The target is thiamine-phosphate synthase, an enzyme of vitamin B1 biosynthesis. The site is a lysine-rich surface, mostly loops and helices, that also carries acidic and hydrophobic side chains. The binder is a helical miniprotein of 74 residues.

Target sequence: MDLKDCKIYLVTDEKACNGKDFYKCIEESIKGGIKIVQLREKNSSTKDFYEKALKVKKICKNYGALFIINDRLDIAQAVEADGVHLGQTDMPIEKARKILKNKFLIGATARNAKEAKKAELSGADYIGSGAIFGTNTKGNAKKLEMEDLKKIVNSVKIPVFAIGGINISNVSLLKNIGLQGICLVSGILSEKDCKKAVNIMLKNFI

Starting binder: MEEALRALLELARPYFKDMDEFRRSMEFLVETIREGDREHARAQVKRMQRMLARSGRPNPEFNRTAEELLRALE

All structures and changes in binding here come from computation, not experiment. Each design is built on and compared with the reference, the best binder so far, which is initially the starting one. Replacements are always in the binder.

## Design 1: positions 53 and 54

What happens with glycine in place of Ala53 and phenylalanine in place of Arg54? The pair is computed to be unfavorable. In the reference, these helix 3 residues rest against the target's Asn102, Lys103 and Leu105. The new design cannot be placed reliably on the target, so its contacts are unknown and neither replacement can be singled out.

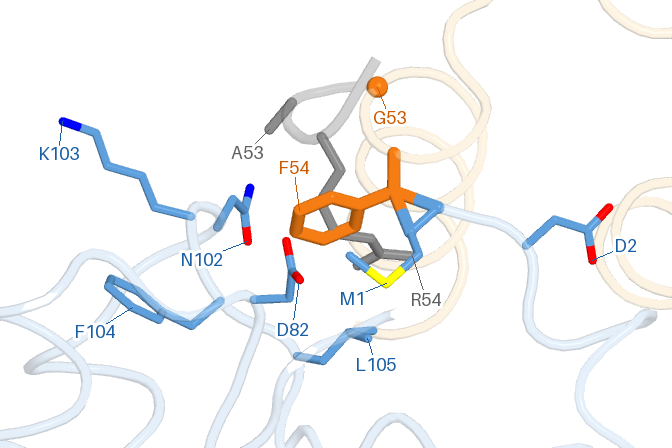
Gly53 and Phe54 near the target's Asn102, Lys103 and Leu105, with old side chains gray, new ones orange and target residues blue. Dashes in these pictures mark polar contacts in a single prediction; a bond that most other predictions lack is treated as absent in the text.

## Design 2: positions 28 and 65

How does the binder fare with tryptophan in place of Phe28 and valine in place of Thr65? Predicted affinity is higher, and this becomes the reference. On helix 2, the larger ring keeps the contact with the target's Lys157 and may cover it better, while position 65 on helix 4 stays off the interface. The binder's Arg47 gains a salt bridge to target Glu120, and its His40 leaves target Lys117. Either replacement could be responsible.

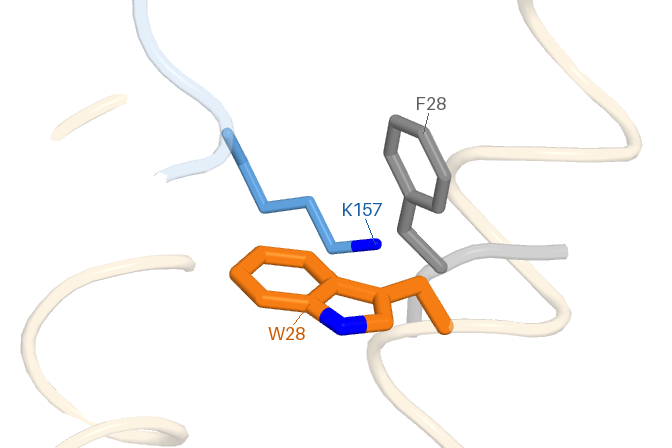
Tryptophan in place of Phe28, beside the target's Lys157.

## Design 3: position 40

What does tyrosine in place of His40 do on helix 3? It is predicted to boost binding and is carried forward. Histidine lies against the target's Leu121, whereas tyrosine also reaches Lys117, Glu120 and Lys157. The larger ring probably suits the leucine and the hydrocarbon stems of these charged side chains.

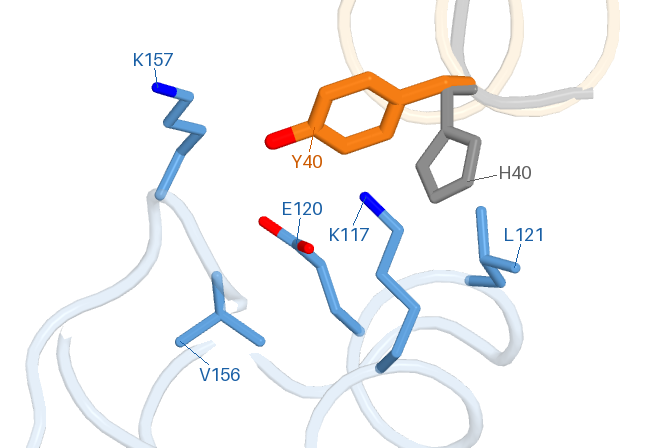
Tyrosine in place of His40, among the target's Lys117, Glu120, Leu121 and Lys157.

## Design 4: positions 21, 29 and 53

What about serine in place of Glu21, with valine in place of both Leu29 and Ala53? The result is a predicted loss. On helix 2, serine gives up a salt bridge to the target's Lys4, and position 29 makes no lasting contact. Val53 adds target Lys103 to its Asn102 contact, but the binder's Ala43 leaves target Leu121. These effects cannot be separated.

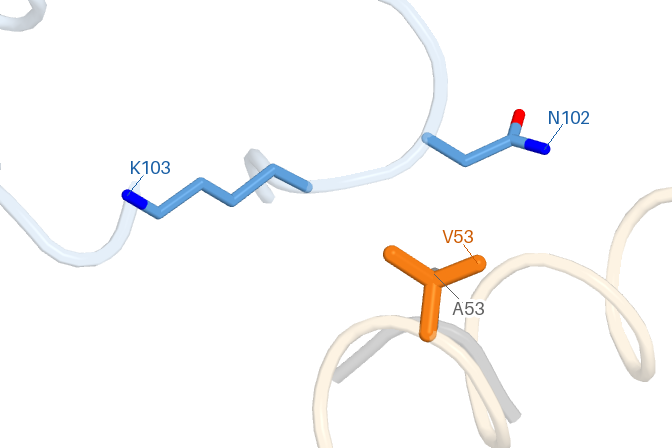
Valine in place of Ala53, near the target's Asn102 and Lys103.

## Design 5: position 54

How does isoleucine in place of Arg54 compare? Predicted affinity is much lower. Arginine lies along the target's Lys103 and Leu105 and forms a salt bridge with Asp125. Isoleucine touches target Phe104 and Leu105, and the binder's Met51 now meets Asp125. Hydrophobic contact apparently cannot make up for arginine's reach and charge.

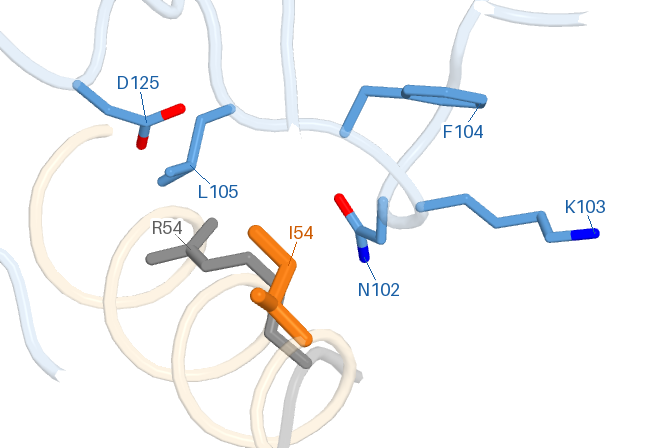
Isoleucine in place of Arg54, with the target's Phe104, Leu105 and Asp125.

## Design 6: positions 20 and 44

What follows from glutamate in place of Asp20 and tyrosine in place of Gln44? Together they are predicted to diminish binding. Neither position, on helices 2 and 3 respectively, touches the target consistently before or after, so the contacts offer no explanation.

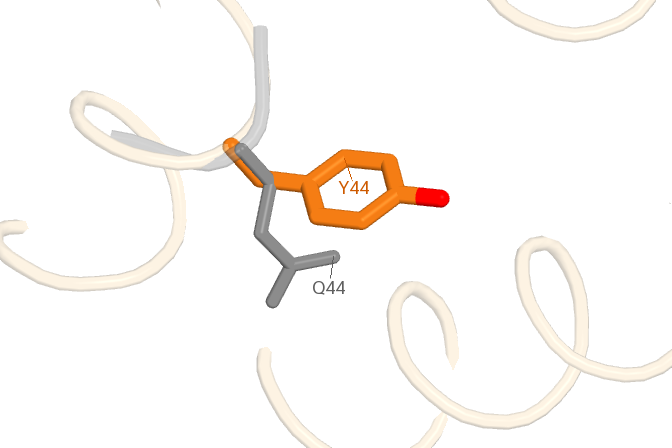
Tyrosine in place of Gln44, with no target residue near enough to draw.

## Design 7: position 40

What is the effect of aspartate in place of Tyr40? It is computed to be unfavorable. Aspartate forms salt bridges with the target's Lys117 and Lys157, but gives up the ring's packing and brings a negative charge near target Glu120. Broad coverage seems to be worth more here than charge pairing.

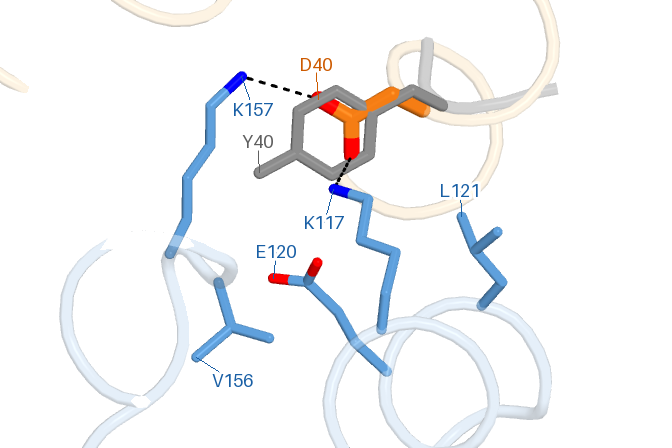
Aspartate in place of Tyr40, near the target's Lys117, Glu120 and Lys157.

## Design 8: positions 28, 38 and 40

What if the binder has glycine in place of Trp28, lysine in place of Arg38 and glutamate in place of Tyr40? Predicted affinity is lower. Glycine loses the contact with the target's Lys157, and position 38 on helix 3 remains off the interface. Glu40 pairs with target Lys117 but sits near the like-charged Glu120. Removing both aromatic rings is a plausible cause.

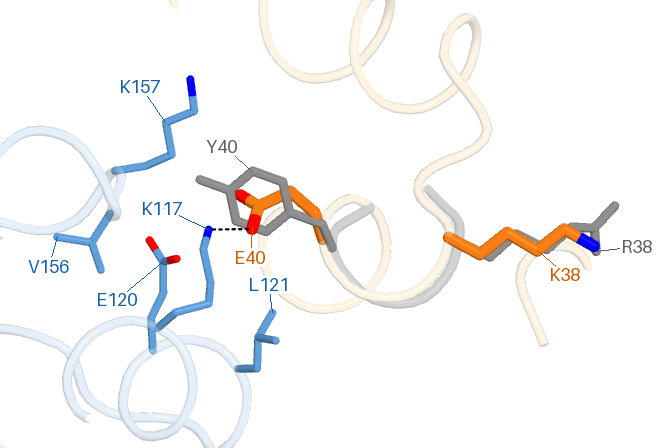
The binder's Glu40 and Lys38, with the target's Lys117, Glu120 and Leu121.

## Design 9: positions 21, 50 and 54

What comes of tyrosine in place of Glu21, glutamate in place of Arg50 and serine in place of Arg54? The predicted loss is large. In the reference, Glu21 pairs with the target's Lys4, and both helix 3 arginines pair with its Asp125. No trustworthy arrangement emerges for the new complex, so blaming the removal of these charge pairs remains an inference.

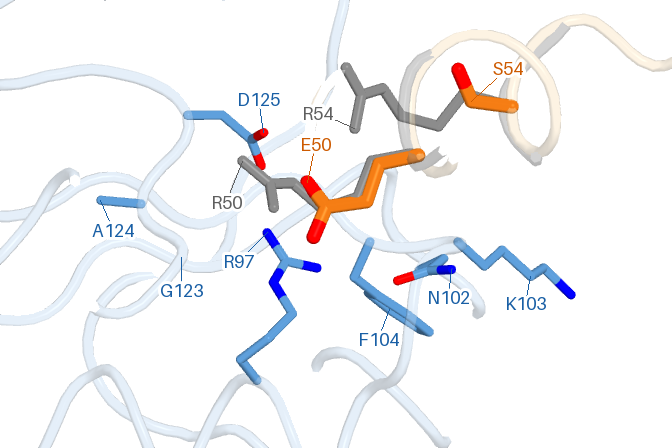
Glu50 and Ser54 laid onto the reference pose, near the target's Arg97, Asn102 and Asp125.

## Design 10: positions 4, 14 and 20

What about leucine in place of Ala4, lysine in place of Pro14 and glutamate in place of Asp20? The combination is computed to be favorable and becomes the reference. None of these positions holds a lasting target contact, and the binder's Glu21 loses its salt bridge to target Lys4, so the contacts do not explain the result. Removing proline may steady helix 1, but no design isolates this.

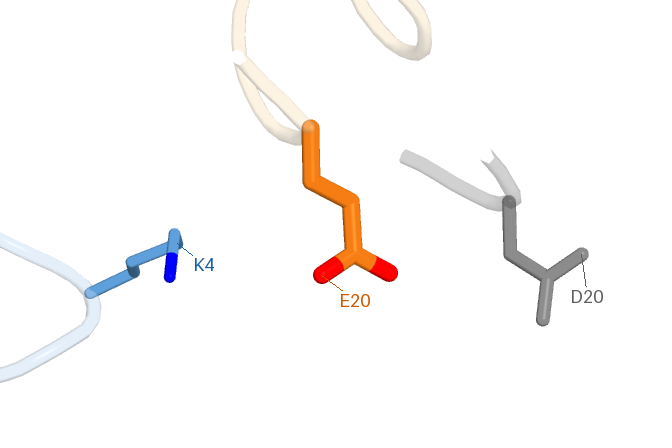
Glutamate in place of Asp20 near the target's Lys4, with the old binder laid onto the new pose.

## Design 11: positions 21, 44 and 68

How do serine in place of Glu21, tyrosine in place of Gln44 and alanine in place of Glu68 compare? They bring a predicted loss. Glu21 lies near the target's Asp2 and Gln44 grazes its Lys157, but neither successor keeps a contact. Position 68 on helix 4 has none either way. The binder's Tyr40 also leaves target Lys117, which may contribute.

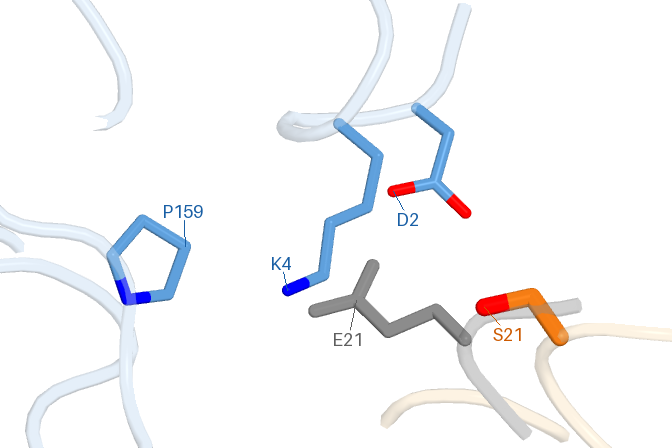
Serine in place of Glu21, with the target's Asp2, Lys4 and Pro159.

## Design 12: positions 20, 21 and 28

What happens with aspartate in place of Glu20 and glycine in place of both Glu21 and Trp28? Predicted affinity is lower. None of the new residues engages the target, and the ring against its Lys157 is gone. Two flexible glycines may also loosen helix 2.

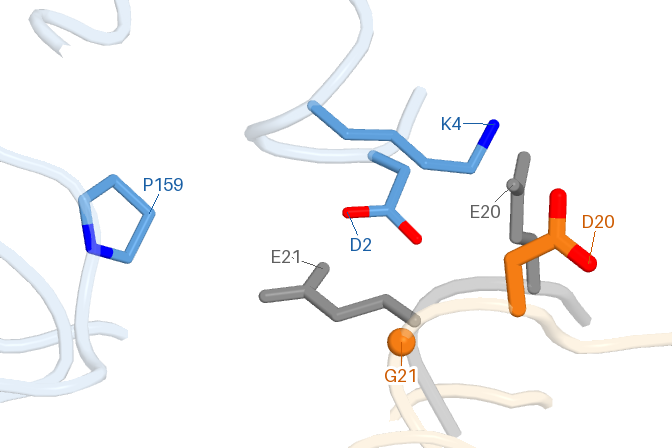
The binder's Gly21 and Asp20, with the target's Asp2, Lys4 and Pro159.

## Design 13: position 44

What does tyrosine in place of Gln44 do alone? Predicted affinity is essentially unchanged, and the reference stays. Tyrosine settles against the target's Lys157, which glutamine only brushes. However, the binder's Tyr40 loses its contact with target Lys117 and its hydrogen bond to Glu120, so the changes may cancel.

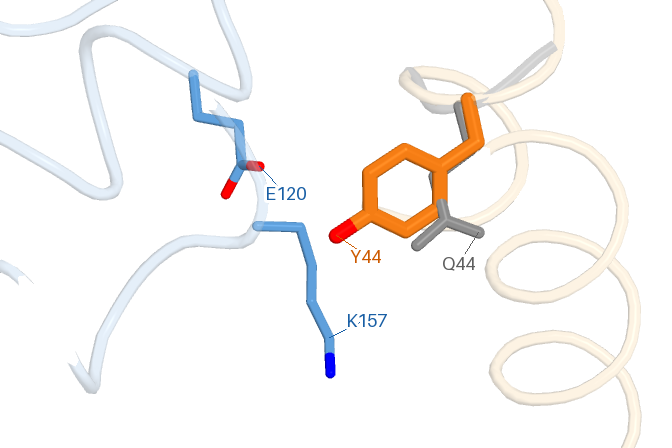
Tyrosine in place of Gln44, beside the target's Glu120 and Lys157.

## Design 14: positions 39, 40 and 53

How does helix 3 respond to glutamine in place of Glu39, isoleucine in place of Tyr40 and aspartate in place of Ala53? The set is computed to be strongly unfavorable. Gln39 only skims the target's Leu121, while Ile40 keeps Leu121 alone, losing tyrosine's hydrogen bonds to target Glu120 and the Lys157 backbone. New polar links, from binder Asp53, Glu31 and Arg50 to target Asn102, Lys157 and the Gly123 backbone respectively, apparently fail to compensate.

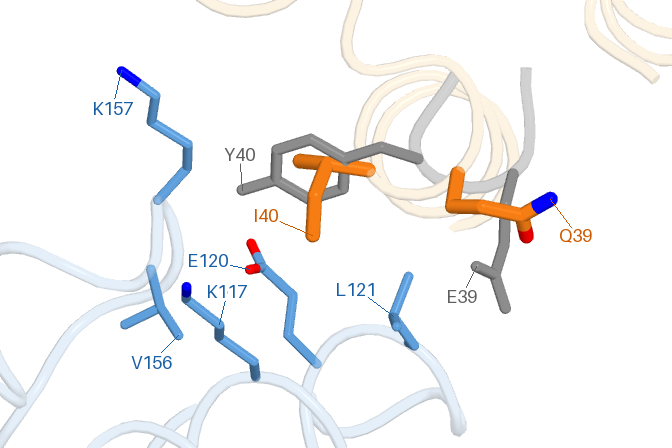
The binder's Ile40 and Gln39, with the target's Glu120, Leu121 and Lys157.

## Design 15: positions 28, 39 and 53

What results from glutamate in place of both Trp28 and Ala53, with tryptophan in place of Glu39? They are predicted to diminish binding sharply. Glu28 still touches the target's Lys157, and Glu53 adds a hydrogen bond to its Asn102. But Trp39 scarcely meets target Leu121, and the binder's Tyr40 loses target Lys117. Poorer packing there may matter, though no single replacement can be blamed.

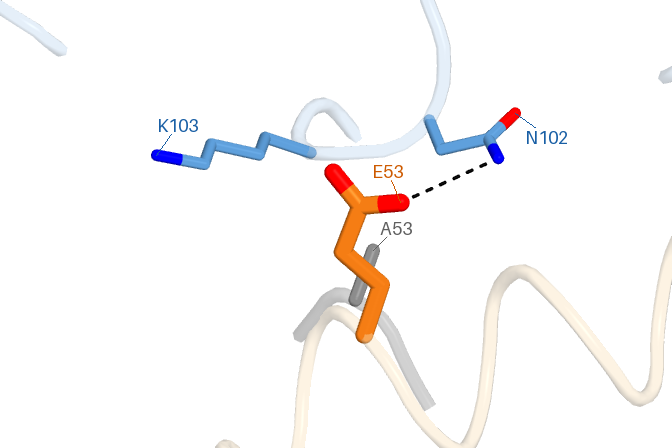
Glutamate in place of Ala53, near the target's Asn102 and Lys103.

## Design 16: position 21

What does serine in place of Glu21 do by itself? It gives a predicted loss. Serine trades a like-charge approach to the target's Asp2 for a hydrogen bond, so the local contacts do not explain this. The binder's Arg54 now lies near the positive target Arg97, and glutamate may also suit the lysine-rich surface at longer range.

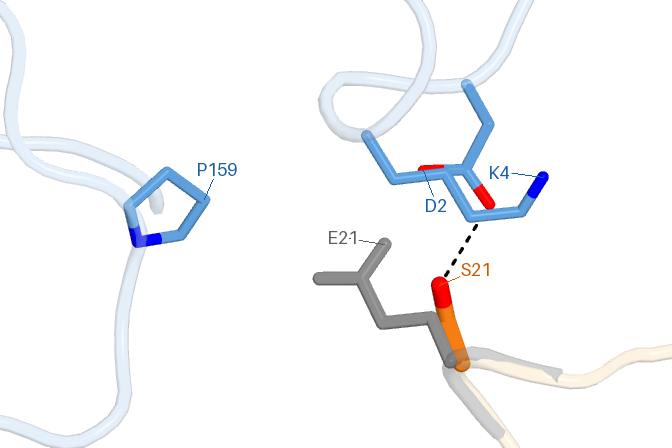
Serine in place of Glu21, near the target's Asp2 and Lys4.

## Design 17: positions 21 and 44

What if serine in place of Glu21 is paired with tyrosine in place of Gln44? Predicted affinity is lower. Ser21 again hydrogen-bonds to the target's Asp2, and Tyr44 rests on its Lys157. Given the two single replacements, serine is the likelier cause.

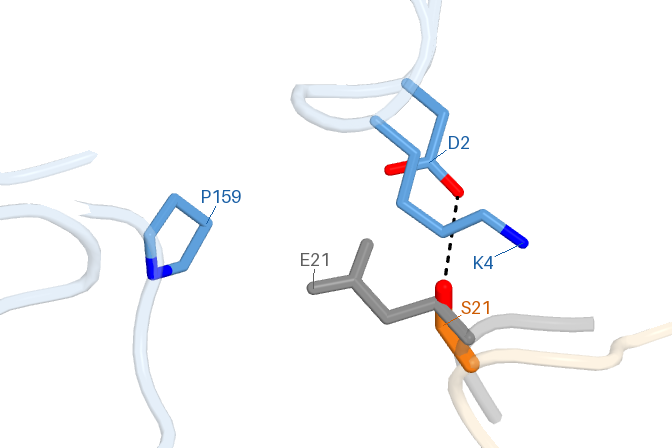
The binder's Ser21, shown with the target's Asp2, Lys4 and Pro159.

## Design 18: position 28

How does valine in place of Trp28 fare? It is computed to be unfavorable. The short, branched side chain hardly reaches the target's Lys157, which suggests that tryptophan's broad face is useful against this long lysine.

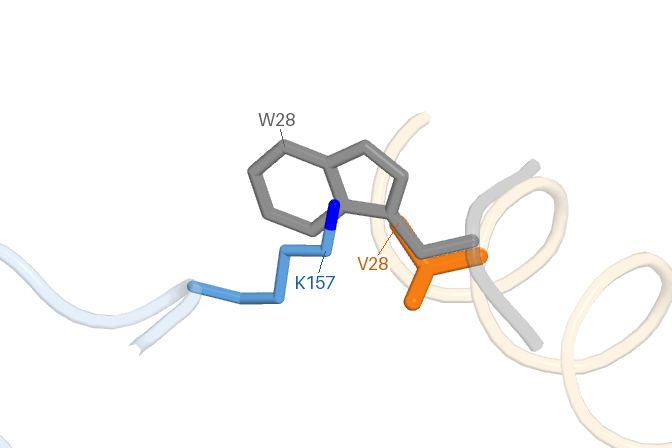
Valine in place of Trp28, beside the target's Lys157.

## What the predictions favor

The best binder is design 10, with far higher predicted affinity than the start. It carries Leu4, Lys14, Glu20, Trp28, Tyr40 and Val65, and its interface is modelled with confidence.

Final binder: MEELLRALLELARKYFKDMEEFRRSMEWLVETIREGDREYARAQVKRMQRMLARSGRPNPEFNRVAEELLRALE

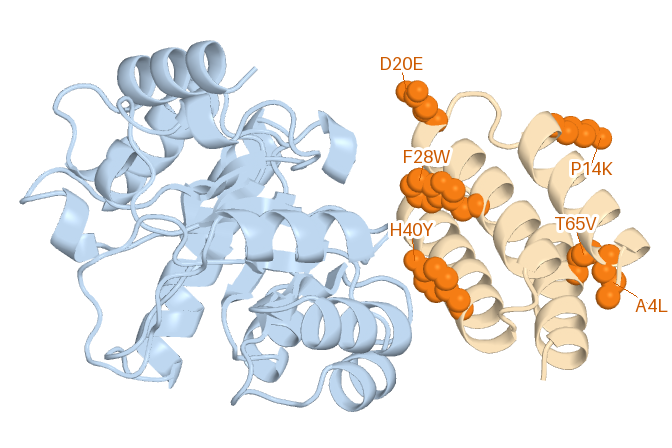
The final complex, with the target pale blue, the binder pale orange and side chains that differ from the start as orange spheres.

The predictions favor aromatic side chains at two binder positions: tryptophan at 28, against the target's Lys157, and tyrosine at 40, spanning its Lys117, Glu120, Leu121 and Lys157. They also favor keeping arginine at 54, along target Lys103 and Leu105, and glutamate at 21, though the reason for the latter is unclear.

Evidence for the rest of helix 3 comes only from combined replacements. It supports keeping the binder's Arg50 paired with target Asp125, Glu39 against target Leu121, and the small Ala53 against target Asn102.

The predictions argue against small side chains at 28, acidic ones at 40, and a hydrophobic substitute for Arg54. On this surface, an added salt bridge or hydrogen bond is not expected to repay the loss of a well-placed aromatic ring.